The binder covers a nitroreductase surface made of helices, strands and loops, where hydrophobic patches lie alongside charged side chains. It is a nanobody, and it meets this surface with all three CDR loops and part of its framework.

Target sequence: MANSAPSGANSWNAGVIREFRANGGRVGGALADATIILLHQIGARSGIERITPVGCFPQGDGRFAIIASNGGSPRHPDWYYNLKAHPRITIELGTETFTVVAEEVDDDARAELLSKAIAERPEIAGFQARVTRKIPILMLTRQD

Starting binder sequence: QWQLVESGGGLVQAGGSLRLSCTASGFTRSINFMGWYRQTAGNEREWVALIDDGGRRFYADSVKGRFTISRDNAKNTVYLQMNSLKPEDTAVYYCTAIVVFGGPLSARYWGQGTPVTVSS

The two are predicted to dock like this:
Amino acid sequence: MANSAPSGANSWNAGVIREFRANGGRVGGALADATIILLHQIGARSGIERITPVGCFPQGDGRFAIIASNGGSPRHPDWYYNLKAHPRITIELGTETFTVVAEEVDDDARAELLSKAIAERPEIAGFQARVTRKIPILMLTRQD
Amino acid sequence: QWQLVESGGGLVQAGGSLRLSCTASGFTRSINFMGWYRQTAGNEREWVALIDDGGRRFYADSVKGRFTISRDNAKNTVYLQMNSLKPEDTAVYYCTAIVVFGGPLSARYWGQGTPVTVSS
């Protein structure tokens, strides 16, 4: 059998990363209205670096909120656990690559940030409605 | 190859009603959410209503109690029943479809828009 790249979700992330890097951090089409970062996370168990595109909500002063909605899945995304285990990571945003430290926000900050995110992307309310878990929010803070 | 085709817009007097519909075709994956945004000239698109594939409904505060969203999954069609219309509801109404890929991002697709004018 001829080997070919699988279609669907696995190749989708790779395509997003390629477009991000080729176009100054912009990804068009169905993702054109998203602010995208590339998380260079370290596997909590494996120690192996993984790169994942994630939507983020810039907060100013070098702070970026990311929401562990995982599309309404009952489990948190892998990057949540990886960032809890290894919170000092590199991200790509626009044309820049820099270090951030990830911290999970407290319940009050979570509620406020979630409300703002839902106003911008109302499907997040749908994701929260699908699960019994509290959807965590991590704040990424830029390090000099 | 995908399409979102809206219909049902038009001119109506304040207090009146309109029903918008939007049919999705050419999608290779199930559509997880369908819904409506609206836009007035010189302003950003404003969210109106969203419905998921299980029938859960979500509304912007400005339309709660007046608008009802519904969905026919077999026809890939979403409807917006707009009652007690106000001049402030005048806008171009855009259908949206949201496809979740299981990753951290969801893809959003837009229709061409259907104009609604509510006269005093």
């Amino acid at each position: 059998m001829a080997n070919s790249a699988p279609s669907g979700a696995n190749s989708w992330n790779a395509g997003v990363i390629r477009e991000f890097r080729a176009n100054g951090g912009r990804v068009g089409g169905a993702l054109a209205d998203a602010t995208i970062i590339l998380l260079h996370q370290i596997g909590a168990r494996s120690g192996i670096e993984r790169i994942t595109p994630v939507g983020c909500f810039p907060q100013g002063d070098g702070r970026f909120a990311i929401i562990a909605s995982n599309g309404g899945s009952p489990r948190h995304p892998d990057w949540y656990y990886n960032l809890k285990a290894h919170p000092r990571i590199t991200i790509e945003l626009g044309t820049e690559t820099f270090t951030v430290v990830a911290e999970e926000v407290d319940d009050d900050a979570r509620a406020e940030l979630l409300s703002k995110a839902i106003a911008e992307r109302p499907e997040i309310a749908g994701f929260q409605a699908r699960v019994t878990r509290k959807i965590p929010i991590l704040m990424l803070t830029r390090q000099d | 190859q995908w399409q979102l085709v809206e219909s049902g817009g038009g001119l109506v007097q304040a207090g009146g009603s309109l029903r918008l519909s939007c049919t999705a075709s050419g999608f290779t994956r199930s559509i997880n959410f369908m819904g409506w945004y609206r836009q007035t000239a010189g302003n950003e698109r404003e969210w109106v209503a969203l419905i998921d594939d299980g029938g859960r409904r979500f509304y912007a505060d400005s339309v709660k109690g007046r608008f009802t969203i519904s969905r026919d999954n077999a026809k890939n069609t979403v409807y917006l029943q707009m009652n007690s219309l106000k001049p402030e509801d005048t806008a171009v109404y855009y259908c949206t479809a949201i496809v979740v890929f299981g990753g951290p991002l969801s893809a959003r697709y837009w229709g061409q828009g259907t104009p609604v004018t509510v006269s005093s």

Residues are numbered sequentially along each chain, not by an antibody scheme. All structures and outcomes here are computed predictions, and none has been checked by experiment.

## Round 1: position 33

Q: In the starting binder, Phe33 of CDR1 rests against target Glu123, Gly126 and Phe127. What does p.Phe33Trp do?

A: Predicted affinity decreases, so the starting design stays. The variant cannot be placed reliably on the target, leaving its contacts unknown. The larger ring may not fit so close to the helix.

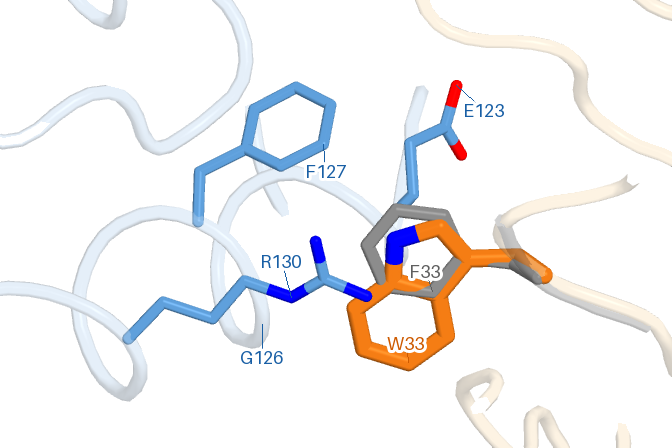
The change p.Phe33Trp, with the old side chain in gray, the new one in orange, and target Glu123, Gly126, Phe127 and Arg130 in blue. The close-ups each come from a single predicted structure, whose polar contacts are dashed; the discussion ignores those that don't recur across predictions.

## Round 2: position 107

Q: Binder Ala107, in CDR3, only grazes target Ala30 and Leu31. How does p.Ala107Leu fare?

A: Computed binding goes up, and the change is carried forward. Leucine settles against both loop residues, probably filling space that alanine leaves open. In the binder framework, Tyr37 gains a hydrogen bond to the target's Glu120 backbone, and Trp110 meets target Asp33.

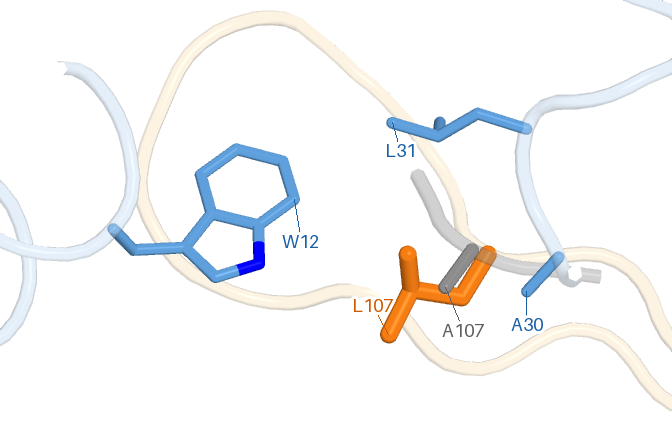
The change p.Ala107Leu beside target Trp12, Ala30 and Leu31.

## Round 3: position 104

Q: Pro104 in the binder's CDR3 lies against target Thr52 and Val54. What follows from p.Pro104Met?

A: Predicted affinity is about the same, and proline stays. Methionine keeps only the Thr52 contact. Binder Gly103 gains a backbone hydrogen bond with target Gly71, while binder Arg56 loses its hydrogen bond to target Ala129 and binder Trp110 its packing against target Asp33. These shifts may cancel.

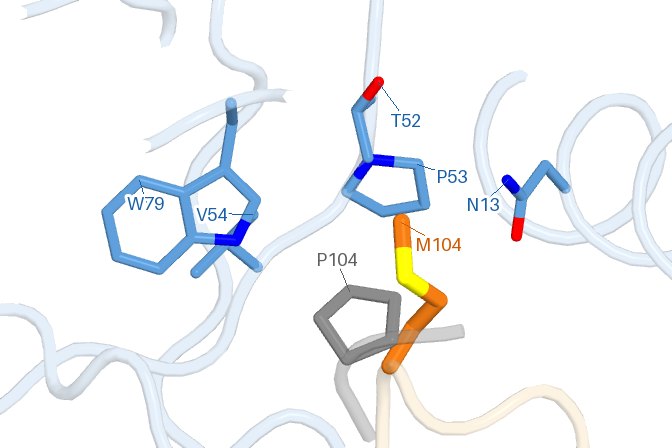
The change p.Pro104Met near target Thr52, Pro53, Val54 and Trp79.

## Round 4: position 109

Q: Binder Tyr109, late in CDR3, leans on target Ala30. What happens with p.Tyr109Met?

A: The variant is a far poorer predicted binder and is set aside. Methionine hardly reaches Ala30. Binder Tyr37 loses its contacts with target Glu120 and Pro122, and binder Trp110 its hydrogen bond to target Asp33, suggesting that the aromatic ring also positions the nearby framework.

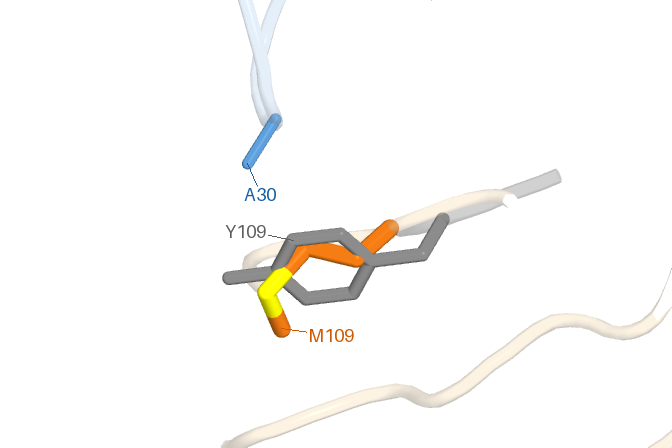
The change p.Tyr109Met next to target Ala30.

## Round 5: position 106

Q: Ser106 in the binder's CDR3 brushes target Ala30, Leu31, Glu123 and Phe127. What is the effect of p.Ser106Thr?

A: Computed binding holds roughly level, so serine remains. Threonine hydrogen-bonds to Glu123 and presses against Phe127. Lost packing may offset this, between binder Val100 and target Gly71 and between binder Trp110 and target Asp33.

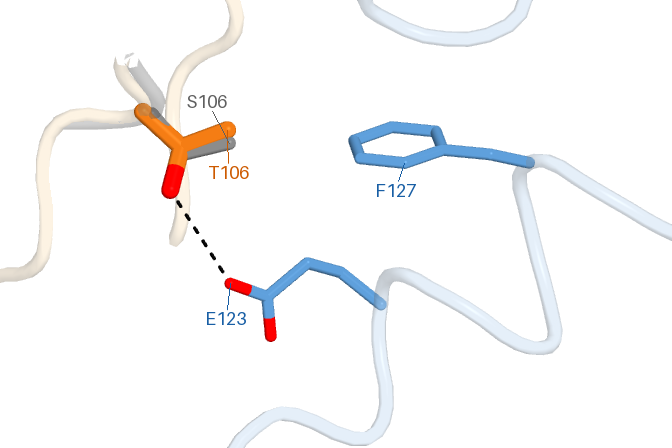
The change p.Ser106Thr with target Glu123 and Phe127.

## Round 6: position 107

Q: Binder Leu107 sits against target Ala30 and Leu31. How does p.Leu107Phe compare with the best design so far?

A: It is predicted to destabilize the complex, and leucine stays. Phenylalanine keeps those contacts and reaches target Trp12, while binder Ser106 engages target Glu123. However, binder Leu105 loses Trp12 and binder Val100 loses target Gly71. The ring may crowd its own loop, making leucine a better size than either alanine or phenylalanine.

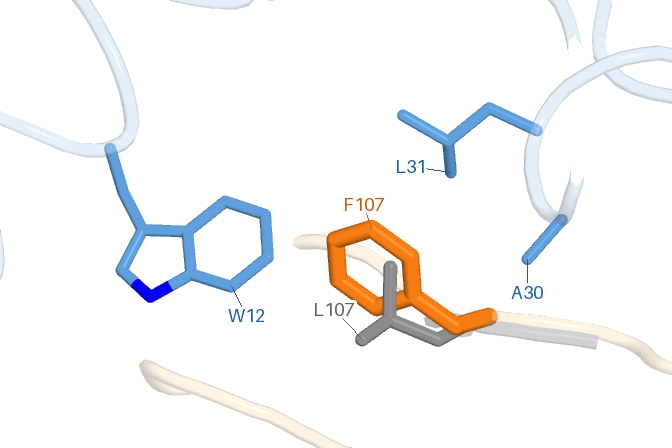
The change p.Leu107Phe beside target Trp12, Ala30 and Leu31.

## Round 7: position 104

Q: Binder Pro104 touches target Thr52 and Val54. What comes of placing an aromatic ring there with p.Pro104Tyr?

A: Predicted affinity hardly moves, and the change is not kept. Tyrosine retains those contacts and adds target Pro77 and Trp79, while binder Gly103 gains a backbone hydrogen bond with target Gly71. Binder Leu105 loses target Ile36, which may cancel the benefit of the wider reach.

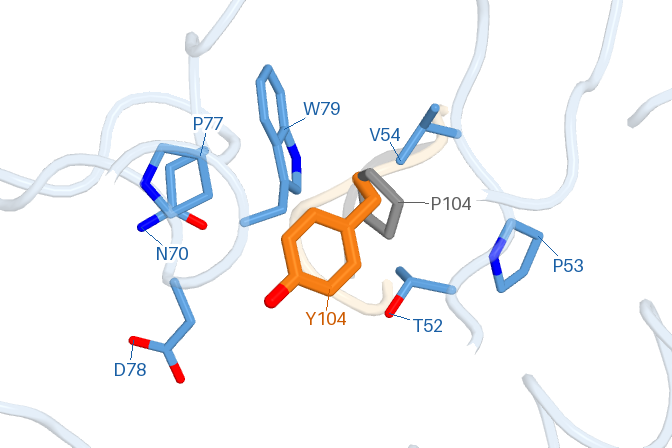
The change p.Pro104Tyr among target Thr52, Val54, Pro77 and Trp79.

## Round 8: position 98

Q: Binder Ile98, early in CDR3, rests on target Glu123. What does p.Ile98Asn do?

A: Computed binding goes down sharply, so isoleucine is retained. No dependable bound structure emerges to explain the drop. Possibly the nonpolar stem of the glutamate needs hydrophobic support that a polar amide cannot give, or isoleucine helps shape CDR3.

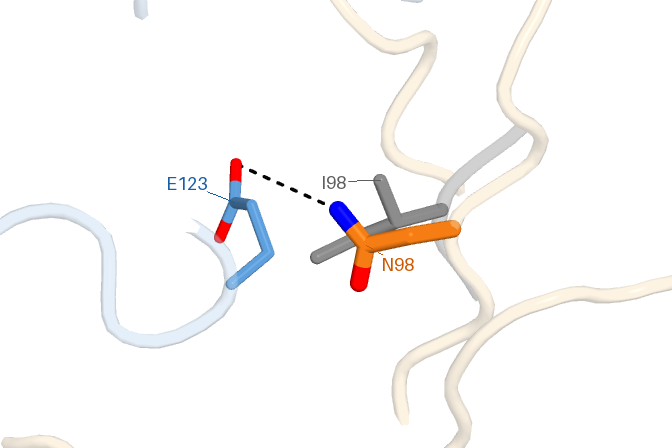
The change p.Ile98Asn next to target Glu123.

## Round 9: position 106

Q: Binder Ser106 makes only light contact with target Ala30, Leu31, Glu123 and Phe127. How does p.Ser106Pro fare?

A: It is computed to be roughly neutral, and serine stays. Proline skims Ala30, Leu31 and Glu123. Binder Pro104 trades target Val54 for Asn13 and Pro53, and binder Leu105 loses target Trp12. With serine, threonine and proline performing alike, a hydroxyl here seems dispensable.

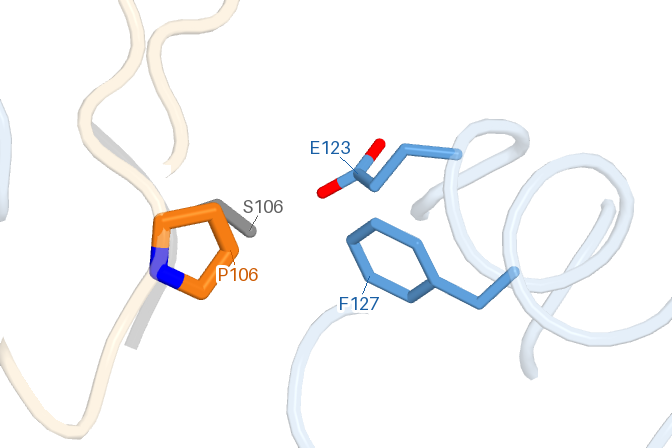
The change p.Ser106Pro with target Glu123 and Phe127.

## Round 10: position 108

Q: Arg108 in the binder's CDR3 forms a salt bridge with target Glu123 and a backbone hydrogen bond with target Ala30, and lies near the like charge of target Arg121. What happens with p.Arg108Glu?

A: The reversal is computed to be strongly unfavorable, and arginine remains. The variant's placement is too uncertain to assign contacts. Glutamate would likely turn attraction to Glu123 into repulsion, outweighing any relief near Arg121.

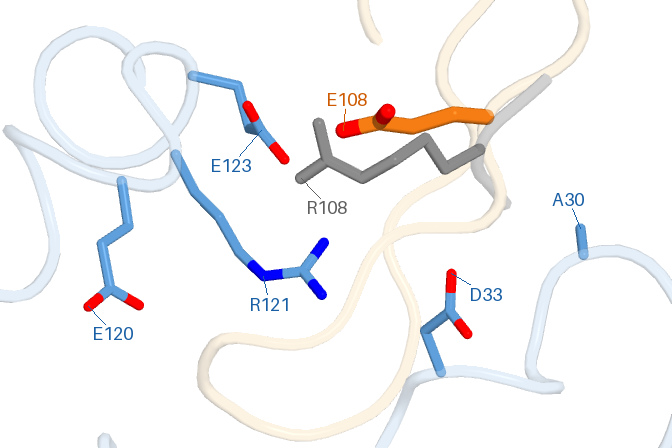
The change p.Arg108Glu among target Ala30, Asp33, Glu120, Arg121 and Glu123.

## Round 11: position 104

Q: Binder Pro104 contacts target Thr52 and Val54. What follows from introducing a negative charge with p.Pro104Asp?

A: Predicted affinity increases, and Asp104 joins Leu107 in the best design so far. Aspartate hydrogen-bonds to target Trp79, although binder Trp110 loses its packing against target Asp33. A carboxylate suits the tryptophan ring's NH donor, and this bond, which neither methionine nor tyrosine makes, may explain the gain.

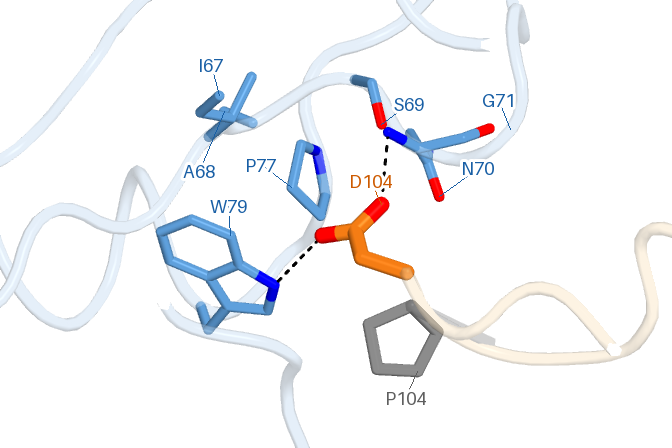
The change p.Pro104Asp near target Asn70, Gly71, Pro77 and Trp79.

## Round 12: position 103

Q: Gly103 in the binder's CDR3 lightly touches target Asn70 and Gly71. What is the effect of p.Gly103Pro?

A: Computed binding is essentially unchanged, so glycine stays. Proline rests against Asn70 and makes a backbone hydrogen bond with Gly71. The contacts do not explain why this brings no benefit.

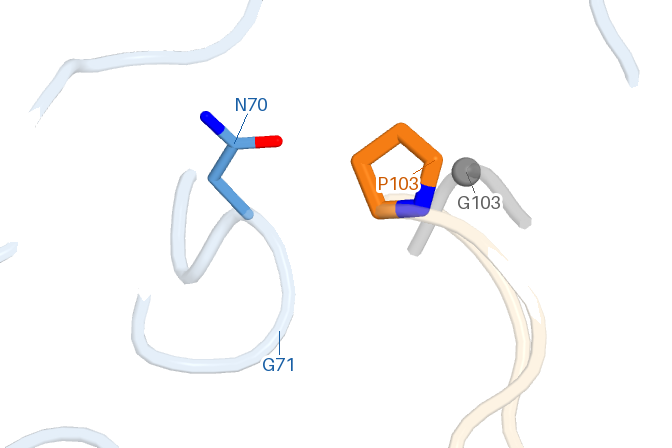
The change p.Gly103Pro beside target Asn70 and Gly71.

## Round 13: position 101

Q: Binder Phe101, in CDR3, lies against target Trp12. How does p.Phe101Pro fare?

A: It is predicted to stabilize the complex and is carried forward. Proline touches the same tryptophan, so the contacts alone do not account for the gain. Its constrained backbone may help hold the loop in its bound shape.

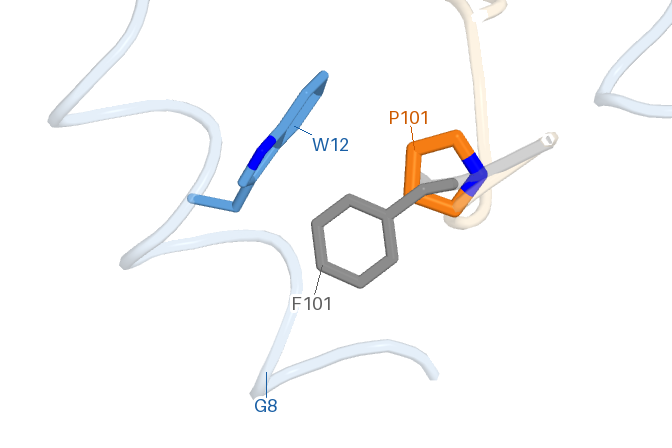
The change p.Phe101Pro with target Gly8 and Trp12.

## Round 14: position 103

Q: With Pro101 now in the binder, Gly103 makes a backbone hydrogen bond with target Gly71. What does p.Gly103Pro do in this setting?

A: Predicted affinity again stays about level, and glycine is retained. Proline preserves the bond and adds contact with target Asn70, but binder Asp104 loses packing against target Trp79, perhaps an even trade.

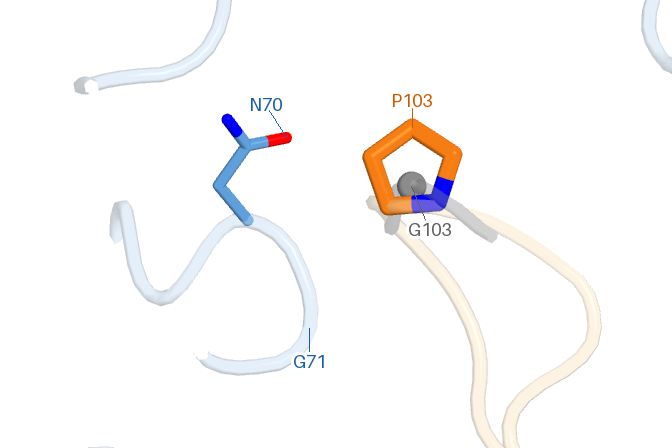
The change p.Gly103Pro near target Asn70 and Gly71.

## Round 15: position 102

Q: Gly102 in the binder's CDR3 has no consistent contact with the target. What comes of p.Gly102Ser?

A: The variant is a comparable predicted binder and is not adopted. Serine reaches target Trp12, and binder Gly103, Asp104 and Ser106 gain hydrogen bonds with target Asn70, Gly55 and Glu123, respectively. Asp104 loses packing against target Trp79, though that does not clearly explain why the gains count for so little.

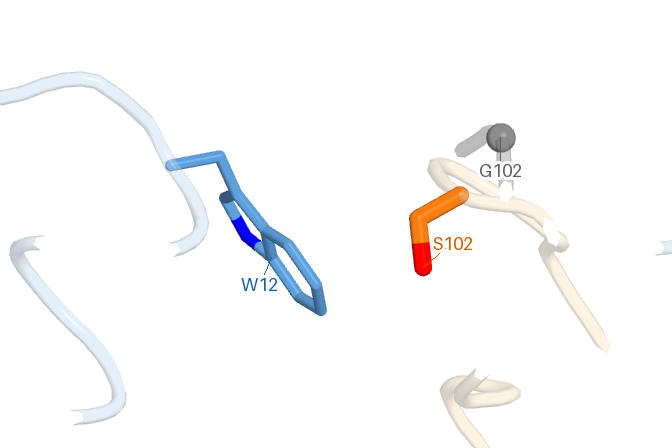
The change p.Gly102Ser next to target Trp12.

## What the predictions favor

The overall best design is p.Phe101Pro/p.Pro104Asp/p.Ala107Leu, a far better predicted binder than the start, with a confidently modelled interface.

Its sequence: QWQLVESGGGLVQAGGSLRLSCTASGFTRSINFMGWYRQTAGNEREWVALIDDGGRRFYADSVKGRFTISRDNAKNTVYLQMNSLKPEDTAVYYCTAIVVPGGDLSLRYWGQGTPVTVSS

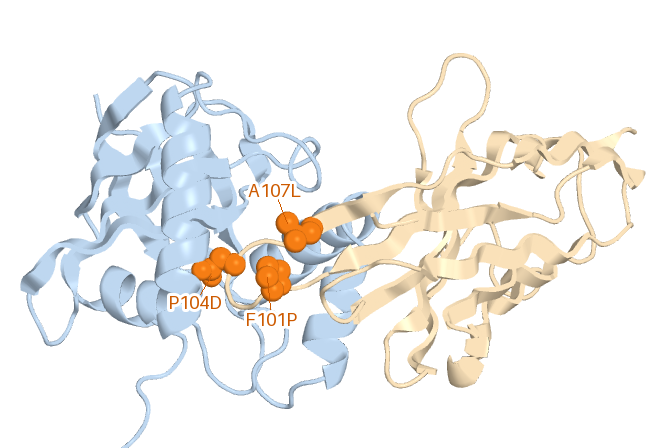
The whole final complex, with the target in pale blue, the binder in pale orange and side chains that differ from the start as orange spheres.

Around the target helix bearing Glu123, the predictions favor the binder's aromatic Phe33, hydrophobic Ile98 and positive Arg108. At the target's Ala30 and Leu31 loop, they favor a medium aliphatic side chain at binder position 107 and tyrosine at 109. Target Trp79 is best served by a short hydrogen-bond acceptor, binder Asp104, and proline is preferred to phenylalanine at binder position 101, beside target Trp12. Binder Leu105 in its hydrophobic patch and the salt bridge from binder Asp53 to target Arg130 also contribute contacts, though no round tests them.

The changes tried at binder positions 102, 103 and 106 make little predicted difference, even when they add contacts. The predictions argue against larger rings at binder positions 33 and 107 and, most strongly, against asparagine at 98, a negative charge at 108 and methionine at 109.